# Design review: a nanobody against a LAGLIDADG domain protein

The target is a homing endonuclease LAGLIDADG domain-containing protein from unclassified Caudoviricetes.

Target sequence: MERVIKTVSFFLKCQGAKDFSINQRNNILYVSCSDKKDAIRELYDFIRFDYNPYHKNVLIPTLKNDFLLSIEVKQ

Starting nanobody, numbered sequentially along the chain: EVQLVESGGGLVRAGGSLRLSCAASLRSLSFSIGVMGWFRQDPGKEREFVAAIRLRNGRTSYPDSVKGRFTISKDNARNAVYLQMNNLKPEDTAVYYCAVLVVDPRSGEIDVYWGQGTQVTVSS

Co-folded model of the target and the binder:
């Protein structure tokens, strides 16, 4: 879980986002970002096309809206 | 292990140009996935995002403070990323760090690695 949080944080910083939050509930991360347009959609795309195809552990992202993404971390 | 080495820093006059290089040494790692970027830091301040490139598709990102002046690019053959800095200003003076978000081939986990930094000084 710690590495996934670190990954998400670094990715959002690389989108230019300065004000975002990552809240964990069990094996699900809730990622919110409202200060940078499209940052959440870019993260969703990154998980699907850059992370999941090349990583042992698959993340299940669900795009809730333009400013909120949930990420279920499978073992 | 991923090791990052920055180079190309130095002293330059305002209005001048510098090209920073960041080389990554990756054993069996494909340098085709992840995100690589540049950050900078003034003494006593937080690191500031400067530029990033998505390694799979080449998509770039810049803050407004450097957009139009700085260009990030990559060289897959050398596992290297470059930052071309044009029209430099005294406020661009900082230690510049490269960083990469890449898959660790030992664990199969993605992680973030940072370089040691290179000094850029812009004199008026």
């Amino acid at each position: 879980m710690e590495r996934v949080i670190k990954t998400v944080s670094f990715f959002l910083k690389c989108q230019g986002a300065k004000d975002f939050s990552i809240n964990q509930r069990n094996n699900i991360l809730y990622v919110s970002c409202s200060d940078k347009k499209d940052a959440i959609r870019e993260l969703y795309d990154f998980i699907r096309f850059d992370y999941n195809p090349y990583h042992k552990n698959v993340l299940i992202p669900t795009l809730k809206n333009d400013f909120l993404l949930s990420i279920e971390v499978k073992q | 292990e991923v090791q990052l080495v920055e180079s190309g820093g130095g002293l330059v006059r305002a209005g001048g140009s510098l090209r920073l290089s960041c080389a990554a040494s990756l054993r069996s790692l494909s340098f085709s996935i992840g995100v690589m970027g540049w950050f900078r830091q003034d003494p006593g301040k937080e690191r500031e995002f400067v530029a990033a490139i998505r390694l799979r598709n080449g998509r770039t990102s810049y803050p407004d403070s450097v957009k139009g002046r700085f260009t990030i690019s990559k060289d897959n053959a050398r596992n290297a990323v470059y930052l071309q800095m044009n029209n430099l200003k005294p406020e661009d003076t900082a230690v510049y760090y490269c960083a990469v978000l890449v898959v660790d081939p030992r664990s199969g986990e993605i992680d973030v690695y940072w370089g040691q930094g290179t000094q850029v000084t812009v004199s008026s």

Every structure and outcome here is a computed prediction, and none was measured at the bench.

## CDR3 and the target's helical face

Round 1 made the change I110M, and the binder bearing it was predicted to bind more strongly. Ile110, in CDR3, had rested against target Tyr51 and His55, with a backbone hydrogen bond to His55. Methionine kept Tyr51 and exchanged His55 for Thr7, while binder Val103 and Gly108 also engaged Tyr51. The flexible, unbranched side chain may have helped the loop settle around that ring. This design became the baseline.

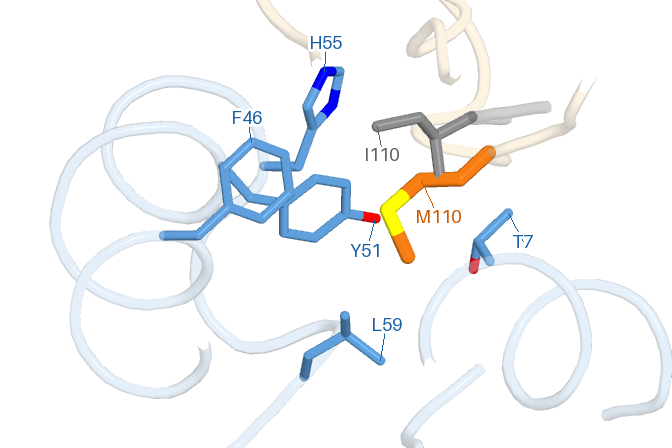
I110M is shown near target Thr7, Tyr51 and His55, with the old side chain gray, the new one orange and target residues blue. These views use one predicted model apiece and draw its polar contacts as dashes; the text counts only contacts that most of the models share.

In round 2, G34E+A52L+L101F was predicted to weaken binding greatly. In the baseline, Gly34 in CDR1 grazed target Phe46, Ala52 in CDR2 sat against Cys14, and Leu101 in CDR3 lay on Thr7 and Phe10. The variant could not be placed reliably on the target. Every change added bulk, so crowding was plausible, but no single cause could be identified.

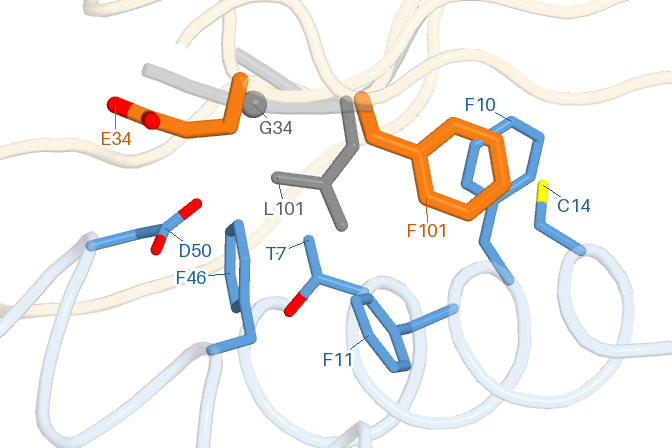
L101F and G34E are laid onto the earlier design's pose, near target Thr7, Phe10 and Phe46.

Engineered into the baseline in round 3, I33F+R54H+M110V loosened predicted binding sharply. Binder Arg54, in CDR2, had formed salt bridges with target Glu42 and Asp50, whereas the shorter, largely neutral histidine only touched Phe11. Phe33 kept target Tyr54 but lost Asp50, and Val110 traded Thr7 for His55. The missing charge pairing was a likely contributor, though it was not isolated.

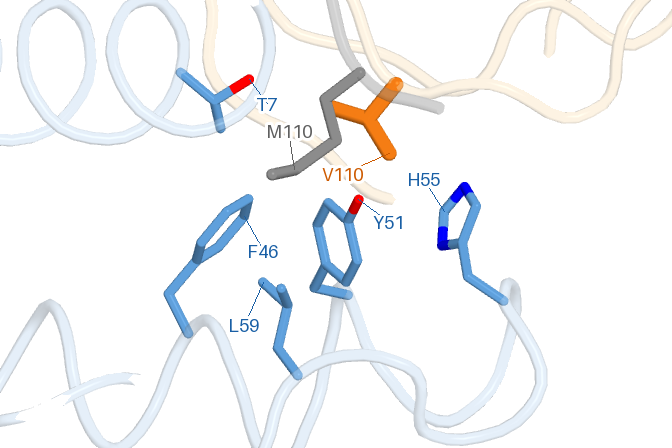
M110V is shown with target Thr7, Phe46, Tyr51 and His55.

Introducing I33L+L101V+G108L in round 4 decreased the predicted affinity. Leu33 still met target Asp50 and Tyr54, and Val101 still met Thr7 and Phe10. Leu108 leaned on target His55 but lacked the backbone hydrogen bond that glycine had made to Tyr51, and binder Asp111 lost its salt bridge to Lys6. Either those losses or the smaller side chain at 101 could have mattered.

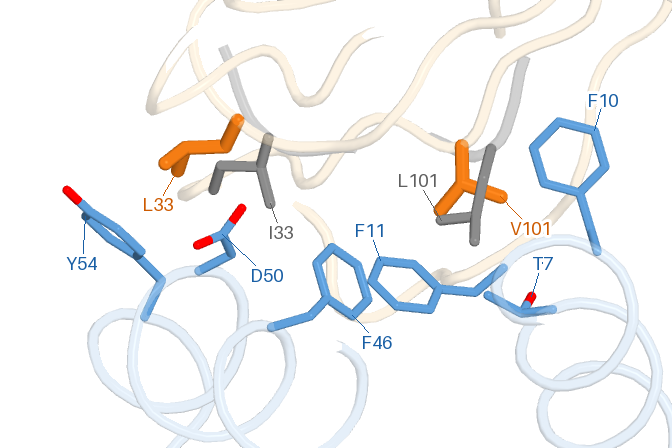
L101V and I33L are shown with target Thr7, Phe10, Phe46, Asp50 and Tyr54.

Round 5 tested L101K alone, which left the binder predicted to bind far less strongly. Lysine retained leucine's contacts with target Thr7 and Phe10 and added a hydrogen bond to Thr7, but binder Ser61 lost its hydrogen bond to the Cys14 backbone. The new bond probably could not repay the cost of burying a charge beside an aromatic ring.

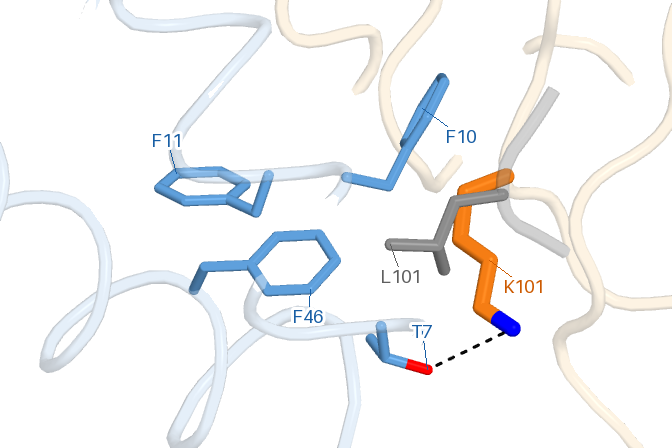
L101K is shown with target Thr7, Phe10, Phe11 and Phe46.

## The acidic patch and the surrounding loops

In round 6, the single change R54S was predicted to weaken binding. Arginine had paired with target Glu42 and Asp50, hydrogen-bonded to the Asp45 backbone and lain against Phe46. Serine made no lasting contact, and binder Ile33 also came away from Asp50. The acidic patch appeared to need a long, positively charged side chain here.

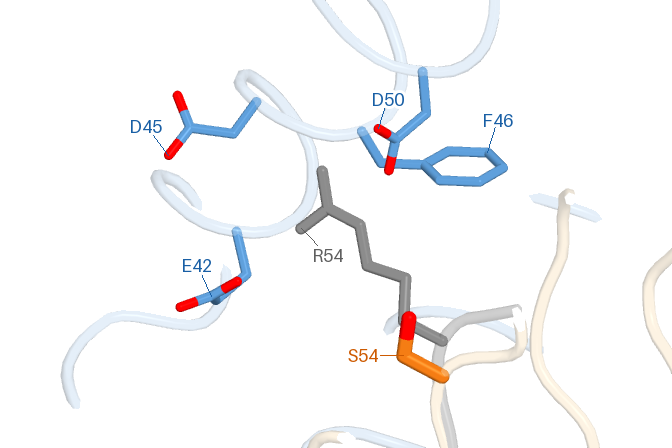
R54S is shown with target Glu42, Asp45, Phe46 and Asp50.

Round 7 put S28T+I33T+M110D into the baseline, and predicted binding was roughly preserved. Binder position 28 stayed clear of the target, Thr33 kept target Tyr54 but not Asp50, and Asp110 gave up methionine's contacts with Thr7 and Tyr51. Binder Arg54 and Arg56 gained salt bridges to Asp45, which may have compensated. Position 110 seemed more forgiving than round 1 had implied, but the baseline was kept.

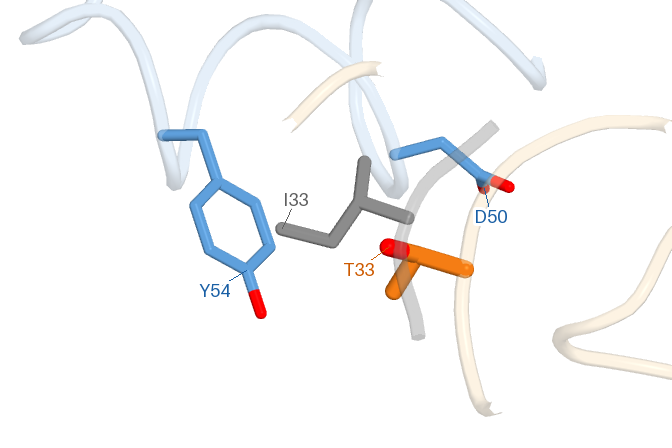
I33T is shown with target Asp50 and Tyr54.

Introducing A52I+R54E+L101Y in round 8 greatly decreased the predicted affinity. No dependable model of the complex emerged, so the new contacts were unknown. Glutamate would be expected to repel target Glu42 and Asp50, which arginine had paired with. Isoleucine and tyrosine may also have crowded the sites at target Cys14 and Phe10, as suspected in round 2.

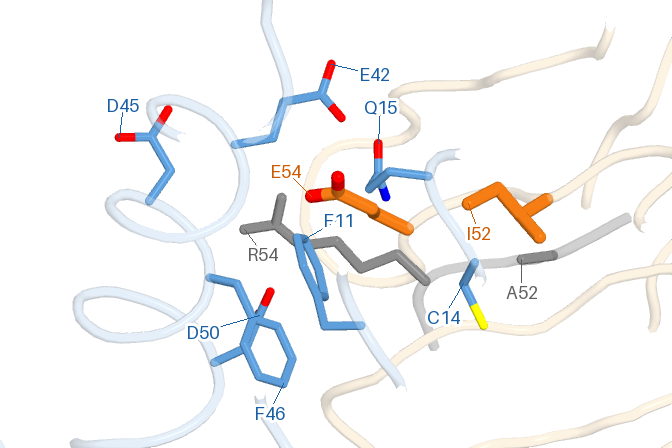
R54E and A52I are shown with target Cys14, Glu42, Asp45 and Asp50.

Bearing S107D+M110F+V112I in round 9, the binder was predicted to bind about as strongly as the baseline. Ser107 had only brushed target His55, whereas aspartate formed a salt bridge with Arg3. Phe110 kept Tyr51 and swapped Thr7 for His55, and Ile112 kept Phe10 and swapped Thr7 for Lys6. These CDR3 rearrangements brought no net gain and were not carried forward.

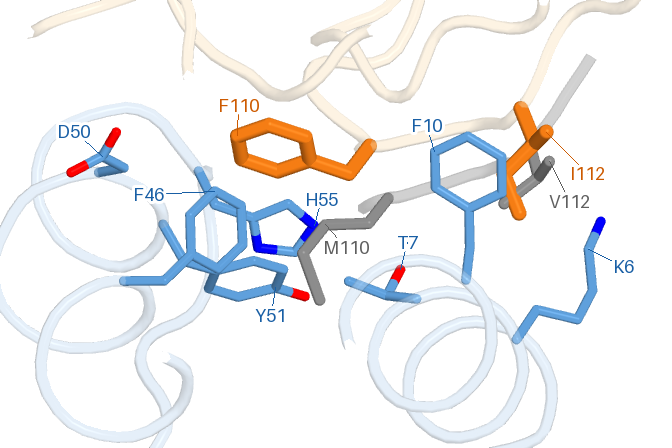
M110F and V112I are shown with target Lys6, Thr7, Phe10, Tyr51 and His55.

In round 10, R54K+D104I+G108V was predicted to weaken binding. Lysine kept the salt bridge to target Glu42 and touched Phe11, but lost Asp45, Phe46 and Asp50. In CDR3, Ile104 gained a backbone hydrogen bond to target His55, while Val108 kept the one to Tyr51 and reached Val58. Lysine's compact amino group may have been unable to span the patch as arginine's guanidinium did, although the other changes confounded the comparison.

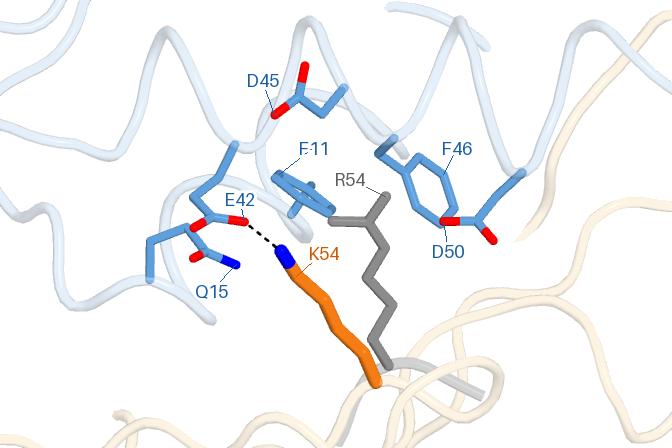
R54K is shown with target Phe11, Glu42, Asp45, Phe46 and Asp50.

Engineered into the baseline in round 11, L55I+S107D+M110F loosened predicted binding. Binder position 55, in CDR2, had no sustained contact before or after. Phe110 again met target Tyr51 and His55, but Asp107 found no partner this time, and binder Ile33 lost target Asp50 and Tyr54. The salt bridge from Asp107 in round 9 thus looked fragile. The contacts did not reveal whether adding L55I or omitting V112I made the difference.

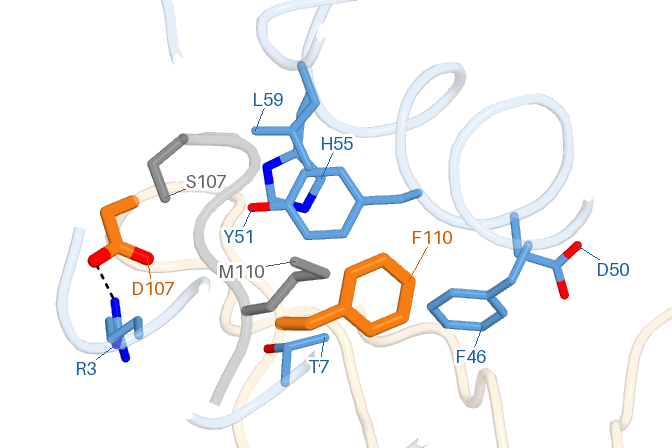
M110F and S107D are shown with target Arg3, Thr7, Tyr51 and His55.

Introducing R56M alone in round 12 left the predicted affinity essentially unchanged. Methionine still lay against target Asp50 but could not form arginine's salt bridge to it. Charge at this CDR2 position appeared dispensable, perhaps because binder Arg54 already paired with Asp50. The baseline retained Arg56.

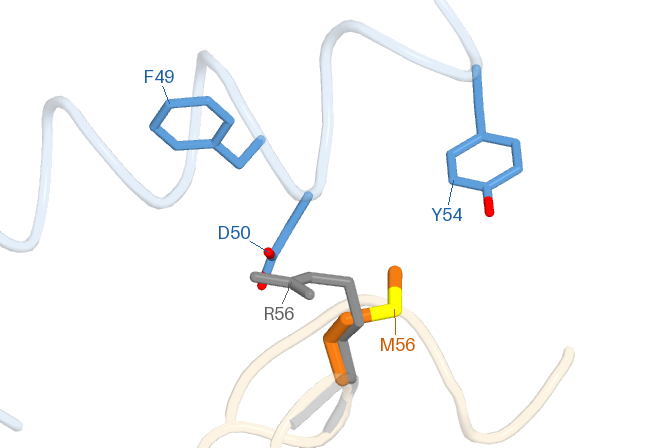
R56M is shown with target Phe49, Asp50 and Tyr54.

## The target's Tyr54–His55 loop and the central contacts

Bearing M36L+L55I+V103Y in round 13, the binder was predicted to bind more strongly. Binder positions 36 and 55 stayed out of contact. Val103, in CDR3, had touched target Tyr51, whereas the larger tyrosine reached target Tyr54 and His55 and hydrogen-bonded to the backbone of the former. Binder Arg54 and Arg56 gained salt bridges to Asp45, while Met110 lost Thr7. V103Y was the most direct candidate, but indirect effects of its companions could not be excluded. All three changes entered the baseline.

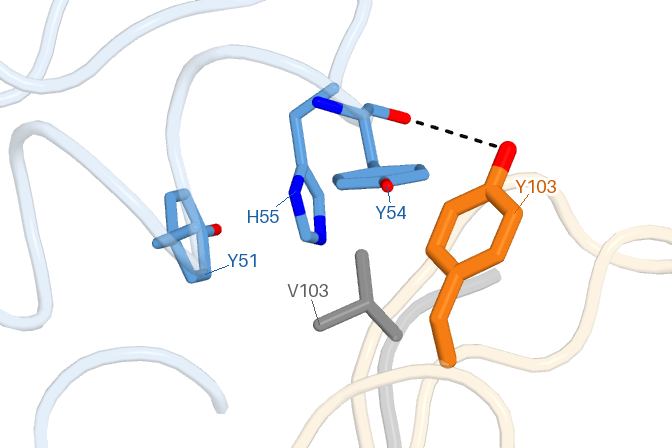
V103Y is shown with target Tyr51, Tyr54 and His55.

In round 14, A52S+R54Y+L101F was predicted to weaken binding greatly. Ser52 added a hydrogen bond to the target Cys14 backbone, and Phe101 added Tyr51 to leucine's contacts with Thr7, Phe10 and Phe46. The binder's new Tyr54 touched Phe46 and hydrogen-bonded to Asp50, but the salt bridges to Glu42, Asp45 and Asp50 were gone. The added contacts apparently could not offset that loss, and the ring at 101 may itself have fitted poorly.

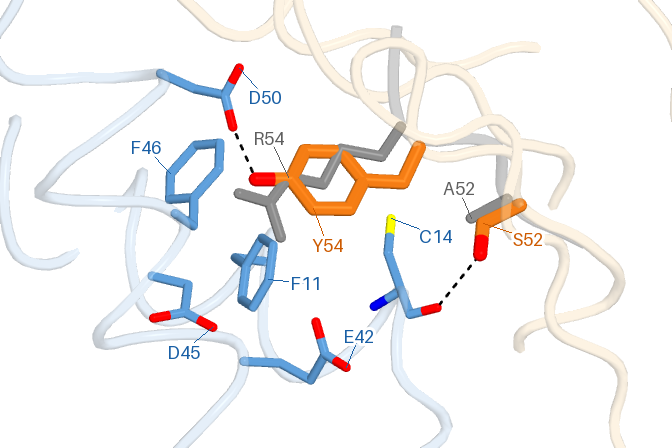
R54Y and A52S are shown with target Cys14, Glu42, Asp45, Phe46 and Asp50.

Engineered into the baseline in round 15, G34N+V35R+R54Y also loosened predicted binding sharply. Val35, in CDR1, had nestled against target Phe11, Cys14 and Phe46, but arginine retained only Phe11. Asn34 skimmed Phe46 and Asp50, and tyrosine at binder position 54 offered just a hydrogen bond to Asp50. The combination put charge on a nonpolar surface and removed it from an acidic one, and both moves probably hurt.

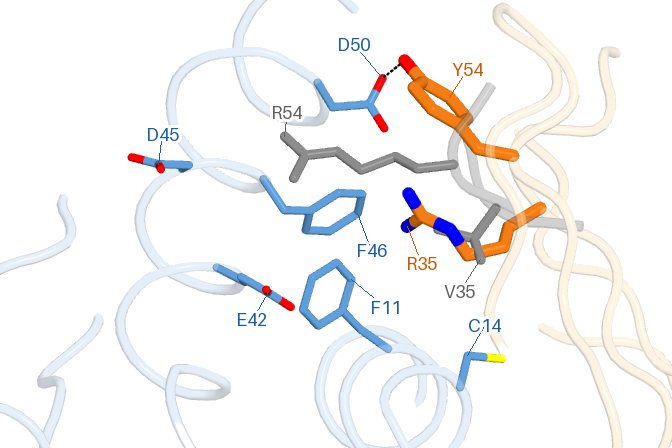
V35R and R54Y are shown with target Phe11, Cys14, Glu42, Phe46 and Asp50.

Introducing Y103M+P105L+S107A in round 16 increased the predicted affinity. Met103 stayed on target Tyr54 but gave up tyrosine's hydrogen bond and its contact with His55. Binder positions 105 and 107 made no lasting contact before or after. Nearby, binder Glu109 gained a salt bridge to target Arg3 and a contact with His55, and Asp111 settled against Arg3. Replacing proline may have let CDR3 adjust, but no change was isolated. All three were kept.

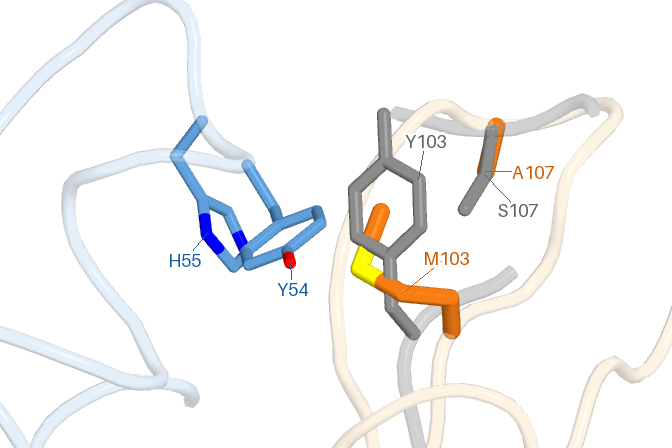
Y103M and S107A are shown with target Tyr54 and His55.

## The resulting design and the target's preferences

The round 16 design was the best overall, carrying M36L+L55I+V103M+P105L+S107A+I110M relative to the start. It was predicted to bind far more strongly than the starting nanobody, with a confidently modelled interface.

Final sequence: EVQLVESGGGLVRAGGSLRLSCAASLRSLSFSIGVLGWFRQDPGKEREFVAAIRIRNGRTSYPDSVKGRFTISKDNARNAVYLQMNNLKPEDTAVYYCAVLVMDLRAGEMDVYWGQGTQVTVSS

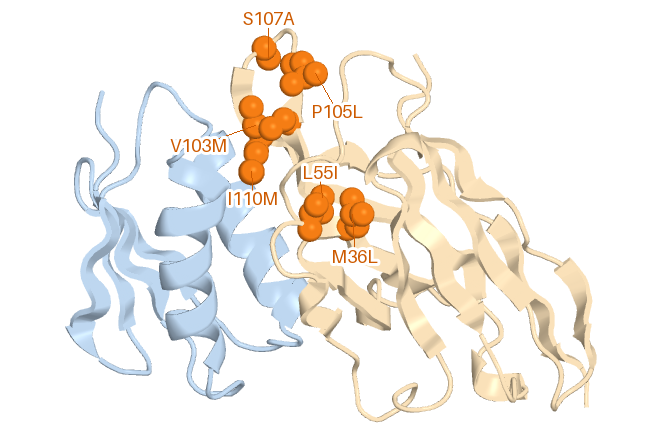
The whole final complex is shown with the target pale blue, the binder pale orange and the side chains that differ from the start as orange spheres.

The predictions favored nonpolar cover for the target's Phe10, Phe11, Cys14 and Phe46. Binder Val35, Ala52 and Leu101 supplied it, supported by Ala99, Val112 and the framework aromatics Phe39, Phe49 and Trp114. Leucine remained the choice at 101, where lysine alone was strongly disfavored and valine, phenylalanine and tyrosine each appeared only in poorer combinations.

At the target's Glu42, Asp45 and Asp50, the predictions favored arginine at binder position 54. Every design replacing it fared worse, although only serine was tested alone. Neighboring Arg56 could give up its charge with little effect.

CDR3 offered the most room for change. The best design placed flexible, nonpolar methionines at 103 and 110 against the target's Tyr51, Tyr54 and His55, and kept acidic Glu109 and Asp111 facing target Arg3 and Lys6. Of the retained changes, only I110M was shown to help the prediction by itself.

On this evidence, the predictions argue against charge at binder positions 35 and 101, added bulk at 34, 52 and 101, and any loss of Arg54, with the cautions on 34, 35 and 52 and on bulk resting on combined changes only.